# NATD1 minibinder design log

The target is Protein NATD1 from Drosophilinae; the sequence used may be one domain of it.

Target sequence: MNYALGLGEERSYGTHIVIRHTRDRFYTDINEIRAELQYTIRDGVMTIRSTNVPKELGGHGIGKLLAKAALDYALLNGQFIVIKCRFVQYYIDKYEPQYAEYILK

Starting binder sequence (84 residues): NEEEEQAELYREYQILSTIMSKRGIFSIMIPVFRMNKKEARAYLKEKMKSLSPEDRKLVREAEKIVFKLMDRRAAAKAKAAAAQ

Folding the sequences together gives this model.
């Protein structure tokens, strides 16, 4: 279990969301349905390319968890960030503008 | 192994970062990523003066993880340079 986020621990049947990552994506599988964020890294820059949260998983903040996991990972690795994903740009602008100083145009 | 240890550090940080964002204190950590350890330690010590004991504990734990990852990056860079 690579990422265990406590945001869902208060639900009645113990739902909590684990964000895992590979070299090219952050993801979570819930009831065999995958939500994911795809990225690439080159020359110290993480490019966040897409976020896909199926409708079945909507309404639970999974997109926000994927975005924050990727942003924090990039900063922890000393990387700057390029956003090519409209959802992540919206997330930063609305909820976490403090990341903006590490975002490249 | 080292890959698993690093993954656990990222996981621990993700949990702390989410809690700190929810409590409104994560912005304290943002400047740290452009600092060396000496600068970051001094900066965080000053910022923690105005925090509750609970929030100070969160910031201290986040600091530990960031510094461990800084050390691992420095070691990896030194190893890569020696291999040239």
């Amino acid at each position: 279990m690579n990422y265990a986020l406590g945001l869902g621990e208060e639900r009645s049947y113990g739902t909590h969301i684990v964000i895992r990552h590979t070299r090219d994506r952050f993801y979570t599988d819930i009831n065999e349905i995958r939500a994911e964020l795809q990225y690439t890294i080159r020359d110290g820059v993480m490019t966040i390319r897409s976020t896909n949260v199926p409708k079945e998983l909507g309404g639970h903040g999974i997109g926000k968890l994927l975005a924050k996991a990727a942003l924090d990972y990039a900063l922890l690795n000393g990387q700057f960030i390029v956003i090519k994903c409209r959802f992540v740009q919206y997330y930063i602008d609305k909820y976490e503008p403090q990341y903006a100083e590490y975002i490249l145009k | 192994n080292e890959e698993e240890e690093q993954a656990e550090l990222y996981r621990e940080y993700q949990i702390l970062s989410t809690i700190m964002s929810k409590r409104g204190i994560f912005s304290i950590m943002i400047p740290v990523f452009r600092m060396n350890k000496k600068e970051a330690r001094a900066y965080l010590k000053e910022k923690m003066k105005s925090l509750s004991p609970e929030d100070r504990k969160l910031v201290r734990e986040a600091e530990k993880i960031v510094f461990k990852l800084m050390d691992r990056r420095a070691a990896a860079k030194a190893k890569a340079a020696a291999a040239q």

The structures here are computed models, and every effect on binding is likewise a prediction, read from how a structure prediction model scored the interface; nothing was measured.

## 1. Arg11Tyr/Arg73Tyr

The first mutant was built on the starting design, which served as the first running best. It carried two substitutions. Arg11, in the binder's first helix, had no steady contact with the target. Arg73, in the fourth helix, used its side chain to hydrogen-bond to the backbone of the target's Leu76, and it also lay against the target's Asn77.

The pair was expected to hurt binding badly, so the starting design stayed the running best. The model did not settle on a credible way for this mutant to dock, so no new contacts can be read. One possible reason is that tyrosine lacks the long, charged side chain with which Arg73 reached the target, but the two substitutions were not separated.

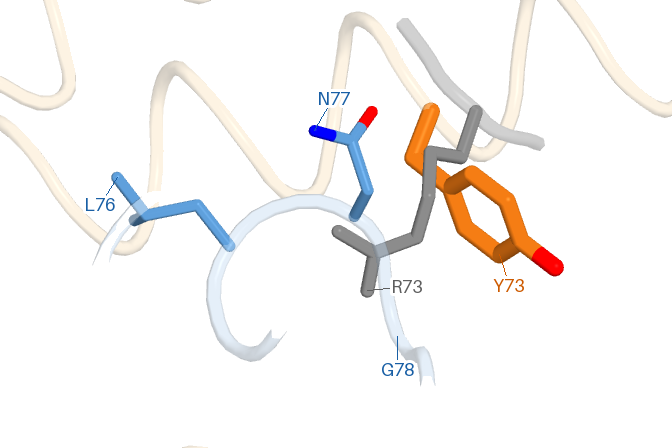
*Arg73Tyr laid onto the earlier design's pose, with the old side chain in gray, the new one in orange and the target's Leu76, Asn77 and Gly78 in blue. These views use one predicted model apiece and draw its polar contacts as dashes; the description keeps to bonds found in a majority of the models.*

## 2. Arg11Lys/Gln14Lys

Both substitutions sat in the binder's first helix. Arg11 again had no steady partner, and Gln14 only grazed the target's Ala69.

This mutant, too, was expected to hurt badly, and it was not kept. Once more the model gave no trustworthy docked arrangement. Arg11Lys preserved a positive charge, whereas Gln14Lys added one beside a small, nonpolar alanine. That makes the second substitution the likelier culprit, though this mutant alone cannot prove it.

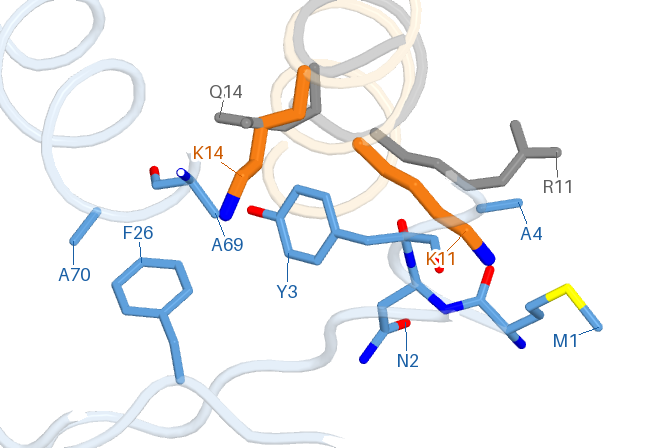
*Arg11Lys and Gln14Lys laid onto the earlier design's pose, near the target's Met1, Asn2, Tyr3, Ala4, Phe26, Ala69 and Ala70.*

## 3. Phe26Tyr

Phe26, in the binder's second helix, packed against the target's Gln98 and Tyr99. The substitution kept the aromatic ring and added a hydroxyl group.

The change was expected to help, and the mutant became the running best. In the new model Tyr26 had moved to the target's Lys68 and Asp72, and it hydrogen-bonded to Asp72. The whole pose shifted with it: the binder's Tyr13 lost its packing on Asp72 and Leu76, while its Ile30 gained contact with Glu96. The new hydroxyl, able to bond with an acidic residue where phenylalanine could not, probably accounts for the gain.

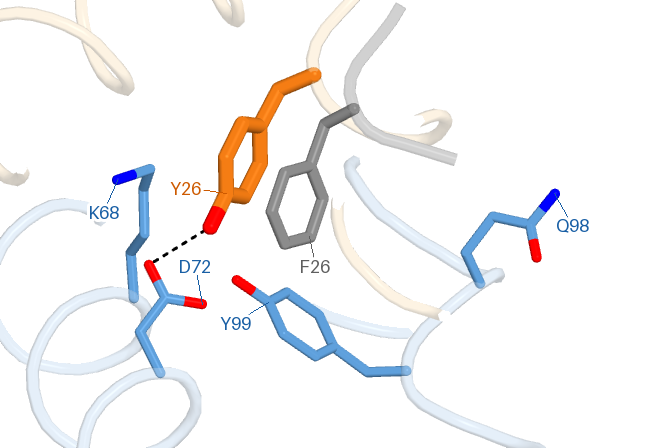
*Phe26Tyr, with the target's Lys68, Asp72, Gln98 and Tyr99.*

## 4. Leu16Val/Ser21Arg

Leu16 and Ser21 both lay in the binder's first helix. Leu16 had no steady contact with the target, and Ser21 did little more than brush the target's Lys68.

Together the substitutions were expected to help, giving a new running best. Val16 still touched nothing on the target. Arg21, by contrast, formed salt bridges with the target's Asp72 and Glu96 and a hydrogen bond with Tyr99, despite sitting close to the like-charged Lys68. The pose shifted again, and the binder's Tyr13 regained its packing on Asp72 and Leu76. A positive charge placed between two acidic residues is the likely source of the gain, although Leu16Val was never tested apart from it.

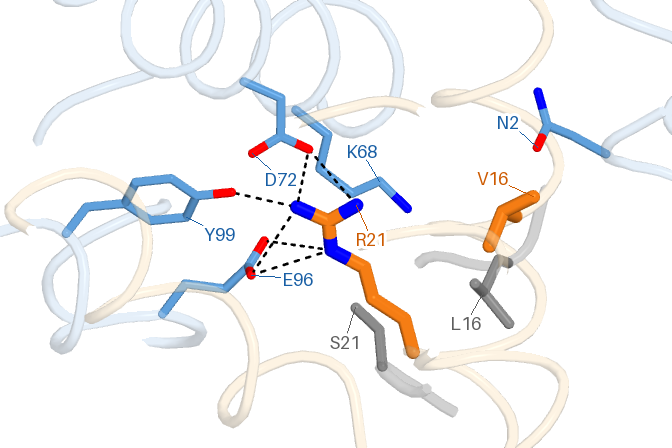
*Leu16Val and Ser21Arg, with the target's Asn2, Lys68, Asp72, Glu96 and Tyr99.*

## 5. Tyr26Ile

This mutant returned to position 26 in the second helix, where Tyr26 packed on the target's Asp72 and hydrogen-bonded to it. Isoleucine is nonpolar and has no ring.

Predicted binding fell sharply, and the running best was unchanged. Ile26 made only marginal contact with the target's Glu96 and Gln98. The binder's Ser17 did pick up a hydrogen bond to Asp72, but that evidently did not compensate. Because this was a lone substitution, the loss belongs to it: an aliphatic side chain probably cannot replace tyrosine's polar link to Asp72.

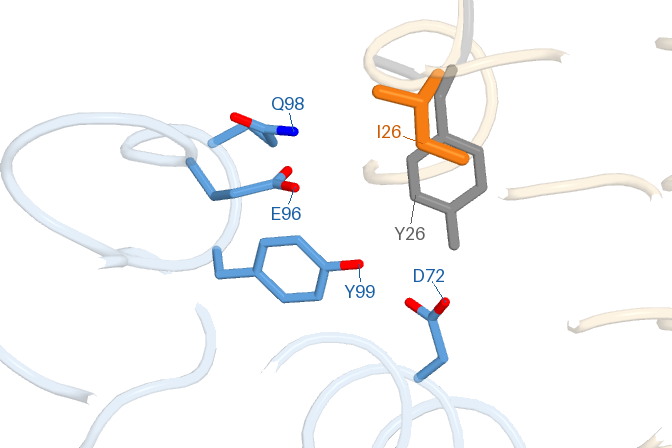
*Tyr26Ile, with the target's Asp72, Glu96, Gln98 and Tyr99.*

## 6. Ile30Phe/Phe33Val

Both positions are in the second helix. Ile30 packed on the target's Gln98, Tyr99 and Tyr102, and its backbone hydrogen-bonded to Tyr102. Phe33 packed on Leu75, Leu76 and Tyr102.

The combination was expected to hurt, and the running best stood. Phe30 kept all of the contacts Ile30 had made. Val33 held on to Leu75 and Tyr102 but no longer reached Leu76. Elsewhere, the binder's Arg21 lost its hydrogen bond to Tyr99. The smaller valine may have covered too little of the target's greasy surface, but the cost of each substitution remains unknown.

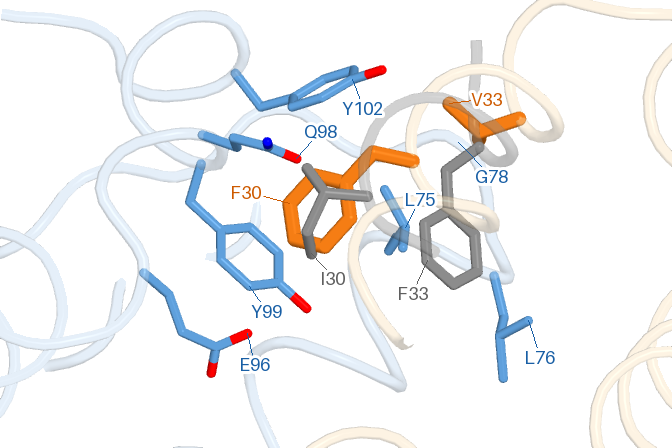
*Ile30Phe and Phe33Val, with the target's Leu75, Leu76, Gly78, Glu96, Gln98, Tyr99 and Tyr102.*

## 7. Glu12Ile/Leu58Arg

Glu12 lies in the binder's first helix and Leu58 in its fourth. Neither had a steady contact with the target.

Even so, the mutant was expected to hurt binding severely, and it was dropped. The new residues did not touch the target either, yet the pose shifted. The binder's Tyr10 lost its hydrogen bond to Asn77, and the backbone of its Ile30 lost the one to Tyr102. Arg34 gained contacts with Gly78 and Gln79. These rearrangements go along with the drop, but the contacts do not explain what set them off.

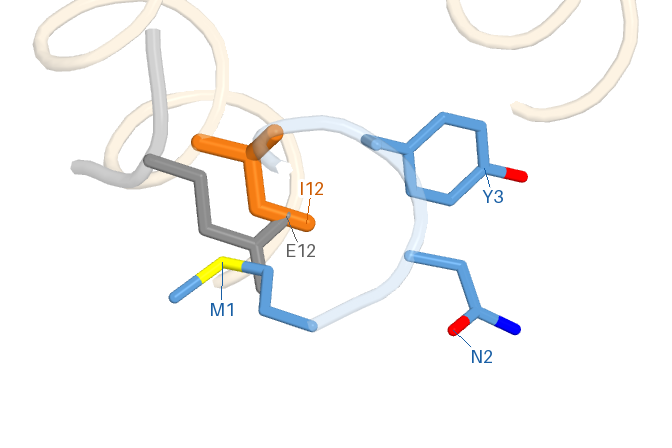
*Glu12Ile, with the target's Met1, Asn2 and Tyr3.*

## 8. Gln6Tyr

Gln6, near the start of the first helix, just reached the target's Asn77. The substitution put a large aromatic residue there.

It was expected to hurt badly, and the running best was retained. Tyr6 made only glancing contact with the target's Tyr73, Leu76 and Asn77. Meanwhile the binder's Tyr10 exchanged its hydrogen bond with Asn77 for bonds to the backbone of Ala69 and Tyr73, and Phe33 came away from Tyr102. The added bulk may have disturbed its neighbors without earning a firm contact of its own.

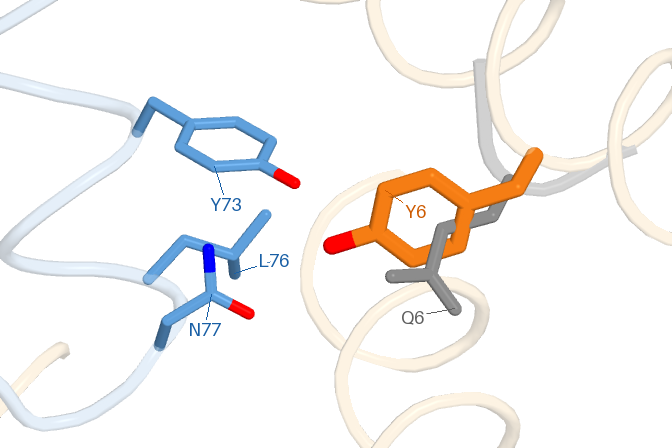
*Gln6Tyr, with the target's Tyr73, Leu76 and Asn77.*

## 9. Arg21Lys/Lys57Leu

Arg21, in the first helix, held salt bridges to the target's Asp72 and Glu96 and a hydrogen bond to Tyr99. Lys57, in the fourth helix, had no steady contact with the target.

The pair was expected to hurt, though less than the worst mutants so far, and neither substitution was carried forward. Lys21 kept its salt bridge to Glu96 and packed on Lys68 and Tyr91, but lost its links to Asp72 and Tyr99. Leu57 touched nothing on the target. Lysine has the same charge as arginine but fewer groups for hydrogen bonding, which may be why it served fewer partners. A contribution from Lys57Leu cannot be excluded.

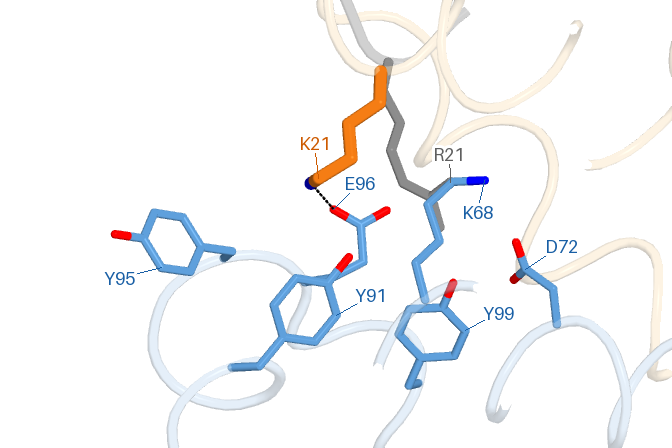
*Arg21Lys, with the target's Lys68, Asp72, Tyr91, Tyr95, Glu96 and Tyr99.*

## 10. Phe33Leu/Leu69Ala

Phe33, in the second helix, packed on the target's Leu75, Leu76 and Tyr102. Leu69, in the fourth, packed on Leu76. Both substitutions made the side chain smaller while keeping it nonpolar.

This mutant was expected to help and became the running best. Leu33 now packed on Leu75, Ile81, Tyr99 and Tyr102, and Ala69 still met Leu76. In the shifted pose, the binder's Tyr10 gained packing on the target's Phe26 and Asp72 and a hydrogen bond to the backbone of Ala69, but gave up its bond to Asn77. The slimmer side chains may have let the two surfaces fit together better; which one mattered more is unresolved.

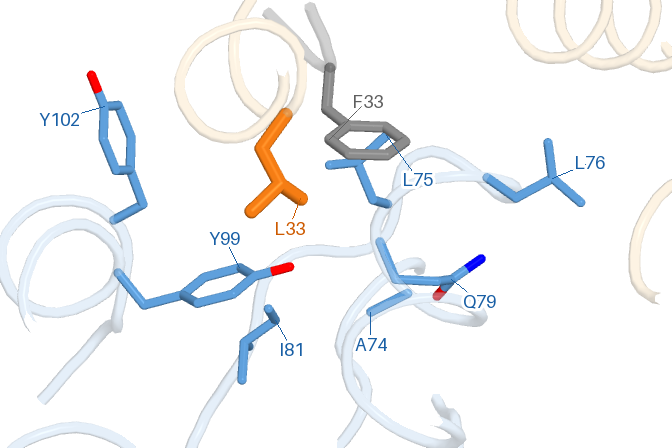
*Phe33Leu, with the target's Ala74, Leu75, Leu76, Gln79, Ile81, Tyr99 and Tyr102.*

## 11. Tyr10Leu/Ser17Asp

Both residues were in the first helix. Tyr10 packed on the target's His21, Phe26, Asp72, Tyr73 and Leu76, and its side chain hydrogen-bonded to the backbone of Ala69. Ser17 hydrogen-bonded to Asp72.

A large loss was predicted, and the running best did not change. The binder docked differently in this model: Leu10 had no steady contact, and Asp17 came only marginally near the target's Tyr3, His21 and Tyr73. An aspartate in place of Ser17 would have set a second negative charge against Asp72, which may have helped drive the binder from its old position. Losing Tyr10 could matter just as much.

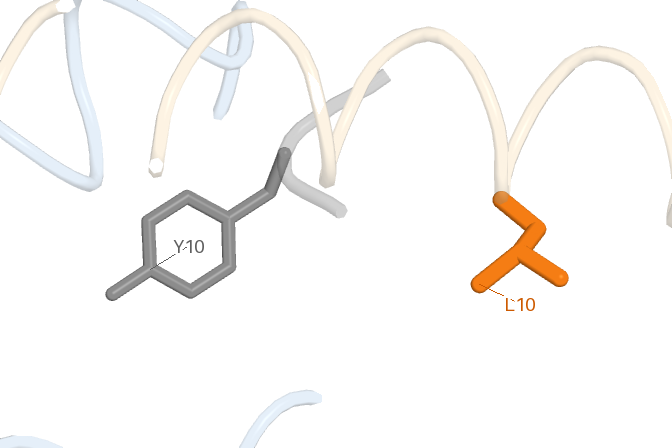
*Tyr10Leu, with the old binder laid onto the new pose and no target residue close enough to be drawn.*

## 12. Arg11Lys/Arg73Lys

Arg11, in the first helix, now barely met the target's Leu5. Arg73, in the fourth, still hydrogen-bonded to the backbone of Leu76 and packed on Asn77. Both substitutions kept the positive charge.

Binding was expected to be about the same, so the running best was left as it was. Lys11 remained a bystander near Met1 and Leu5, while Lys73 hydrogen-bonded to the backbone of Asn77 instead. A long, positively charged side chain of either kind seems able to do the job at position 73.

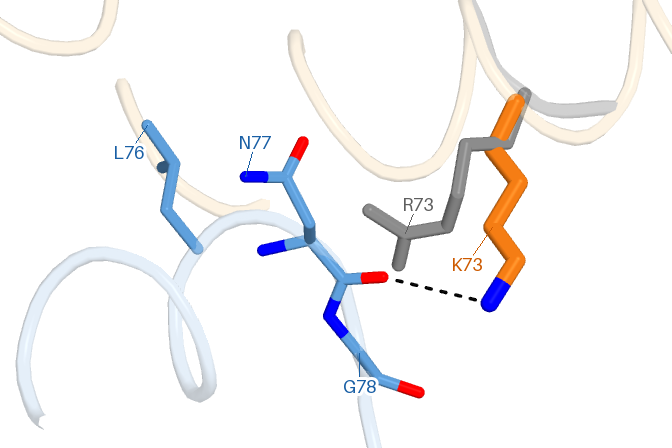
*Arg73Lys, with the target's Leu76, Asn77 and Gly78.*

## 13. Tyr10Glu/Arg34Thr

Tyr10 had the same broad set of contacts as before. Arg34, in the second helix, packed on the target's Phe80 and Tyr102, and its side chain hydrogen-bonded to the backbone of Tyr102.

The mutant was expected to hurt badly and was set aside. Glu10 hydrogen-bonded to the target's His21 and packed on Tyr73, but its other contacts were gone. Thr34 kept only its packing on Tyr102. Glutamate has no aromatic ring to cover this mostly nonpolar patch, a plausible reason for part of the loss; the shorter Thr34 may account for the rest.

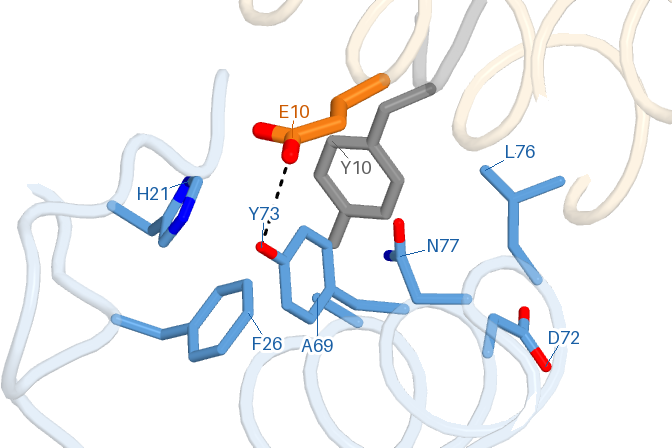
*Tyr10Glu, with the target's His21, Phe26, Ala69, Asp72, Tyr73, Leu76 and Asn77.*

## 14. Tyr10Phe/Arg21Lys

Here Tyr10 lost only its hydroxyl, while Arg21, which bridged the target's Asp72 and Glu96, became lysine again.

The prediction was once more a large loss, and the running best held. Phe10 still packed on Phe26, Ala69, Asp72 and Tyr73, but no longer hydrogen-bonded to the backbone of Ala69. Lys21 kept Glu96 and lost Asp72. The binder's Ser17 also lost its bond to Asp72. Both substitutions removed polar links, a likely common cause, but their shares cannot be told apart.

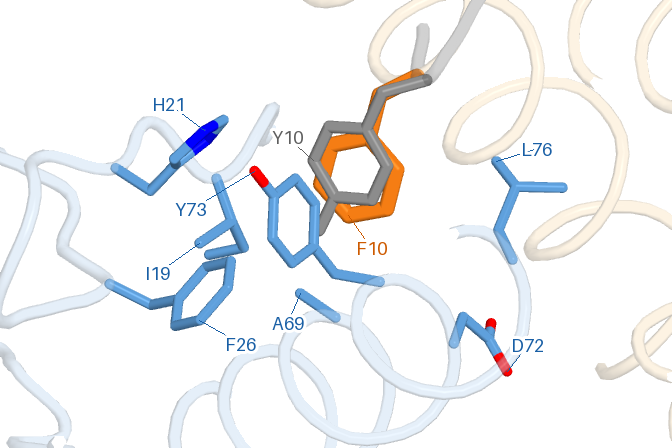
*Tyr10Phe, with the target's Ile19, His21, Phe26, Ala69, Asp72, Tyr73 and Leu76.*

## 15. Arg21His/Leu33Ile

Arg21 made the same two salt bridges, and Leu33 packed on the target's Leu75, Ile81, Tyr99 and Tyr102.

Together these substitutions were expected to hurt binding greatly, and they were not adopted. The binder's His21 packed only on Lys68, with neither salt bridge left. Ile33 touched Leu75 and Gln79 but missed Ile81 and both tyrosines. Histidine is shorter than arginine and often uncharged, so it was probably a poor partner for the two acids. Ile33 may have added to the damage.

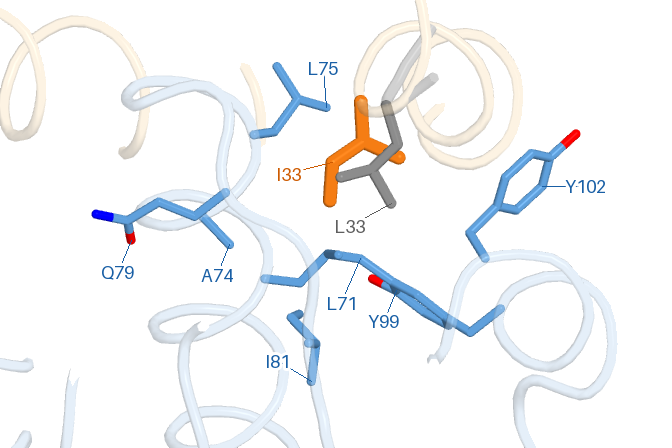
*Leu33Ile, with the target's Leu71, Ala74, Leu75, Gln79, Ile81, Tyr99 and Tyr102.*

## 16. Leu9Tyr/Ile65Glu

Leu9, in the first helix, and Ile65, in the fourth, each made slight contact with the target's Leu76.

The mutant was expected to hurt badly, leaving the running best in place. The binder docked differently, and neither Tyr9 nor Glu65 had a steady contact. Putting a charged glutamate where a nonpolar residue had faced a leucine is unfavorable, which may be part of the reason, but Leu9Tyr was changed at the same time.

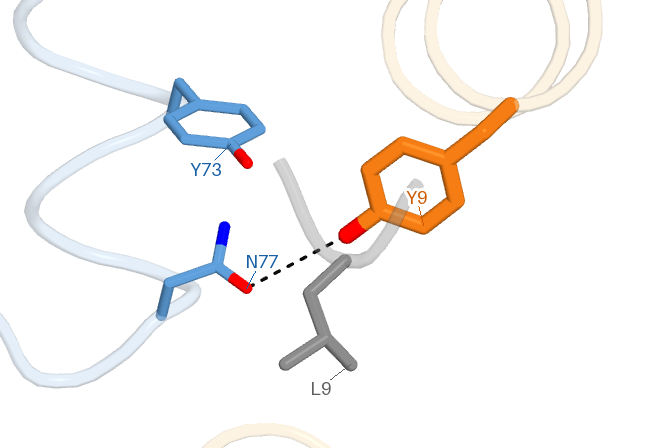
*Leu9Tyr, with the old binder laid onto the new pose and the target's Tyr73 and Asn77.*

## Final design

The overall best was the mutant from trial 10, carrying Leu16Val, Ser21Arg, Phe26Tyr, Phe33Leu and Leu69Ala. It was predicted to bind far better than the starting design, with a confidently modelled interface.

Final binder sequence: NEEEEQAELYREYQIVSTIMRKRGIYSIMIPVLRMNKKEARAYLKEKMKSLSPEDRKLVREAEKIVFKAMDRRAAAKAKAAAAQ

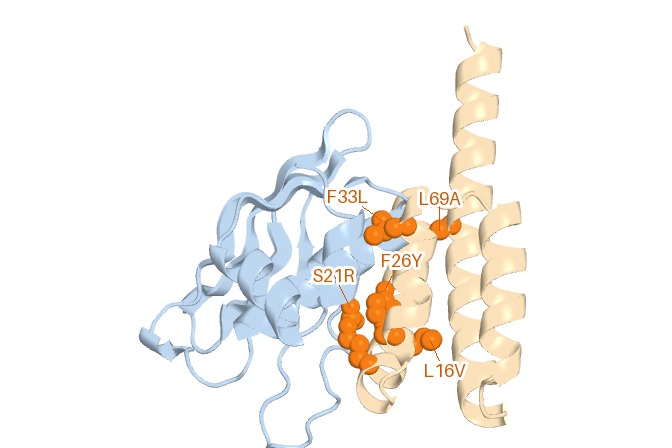
*The whole final complex, with the target in pale blue, the binder in pale orange and the side chains that differ from the start as orange spheres.*

## What NATD1 wants from a binder

The predictions favor a binder whose first two helices combine polar and nonpolar contacts. The clearest lesson is at position 26: tyrosine, which bonds to the target's Asp72, outdid both phenylalanine and isoleucine in single substitutions. Position 21 favors arginine, set between Asp72 and Glu96; lysine and histidine fared worse, though always alongside another change. Position 10 appears to need tyrosine's ring and hydroxyl together, since leucine, glutamate and phenylalanine all came with large predicted losses, again in pairs.

Position 33 favors leucine against Leu75, Ile81, Tyr99 and Tyr102, with the same caution about paired changes. Position 73 accepts arginine or lysine, which can reach the backbone at Leu76 or Asn77.

What the predictions advise against most firmly is a bulky tyrosine at position 6, which was tested alone. More tentatively, they disfavor an added positive charge at position 14, an acidic residue at position 17 facing Asp72, and a charge at position 65 near Leu76. Positions 12 and 58 warn that residues without target contacts may still matter.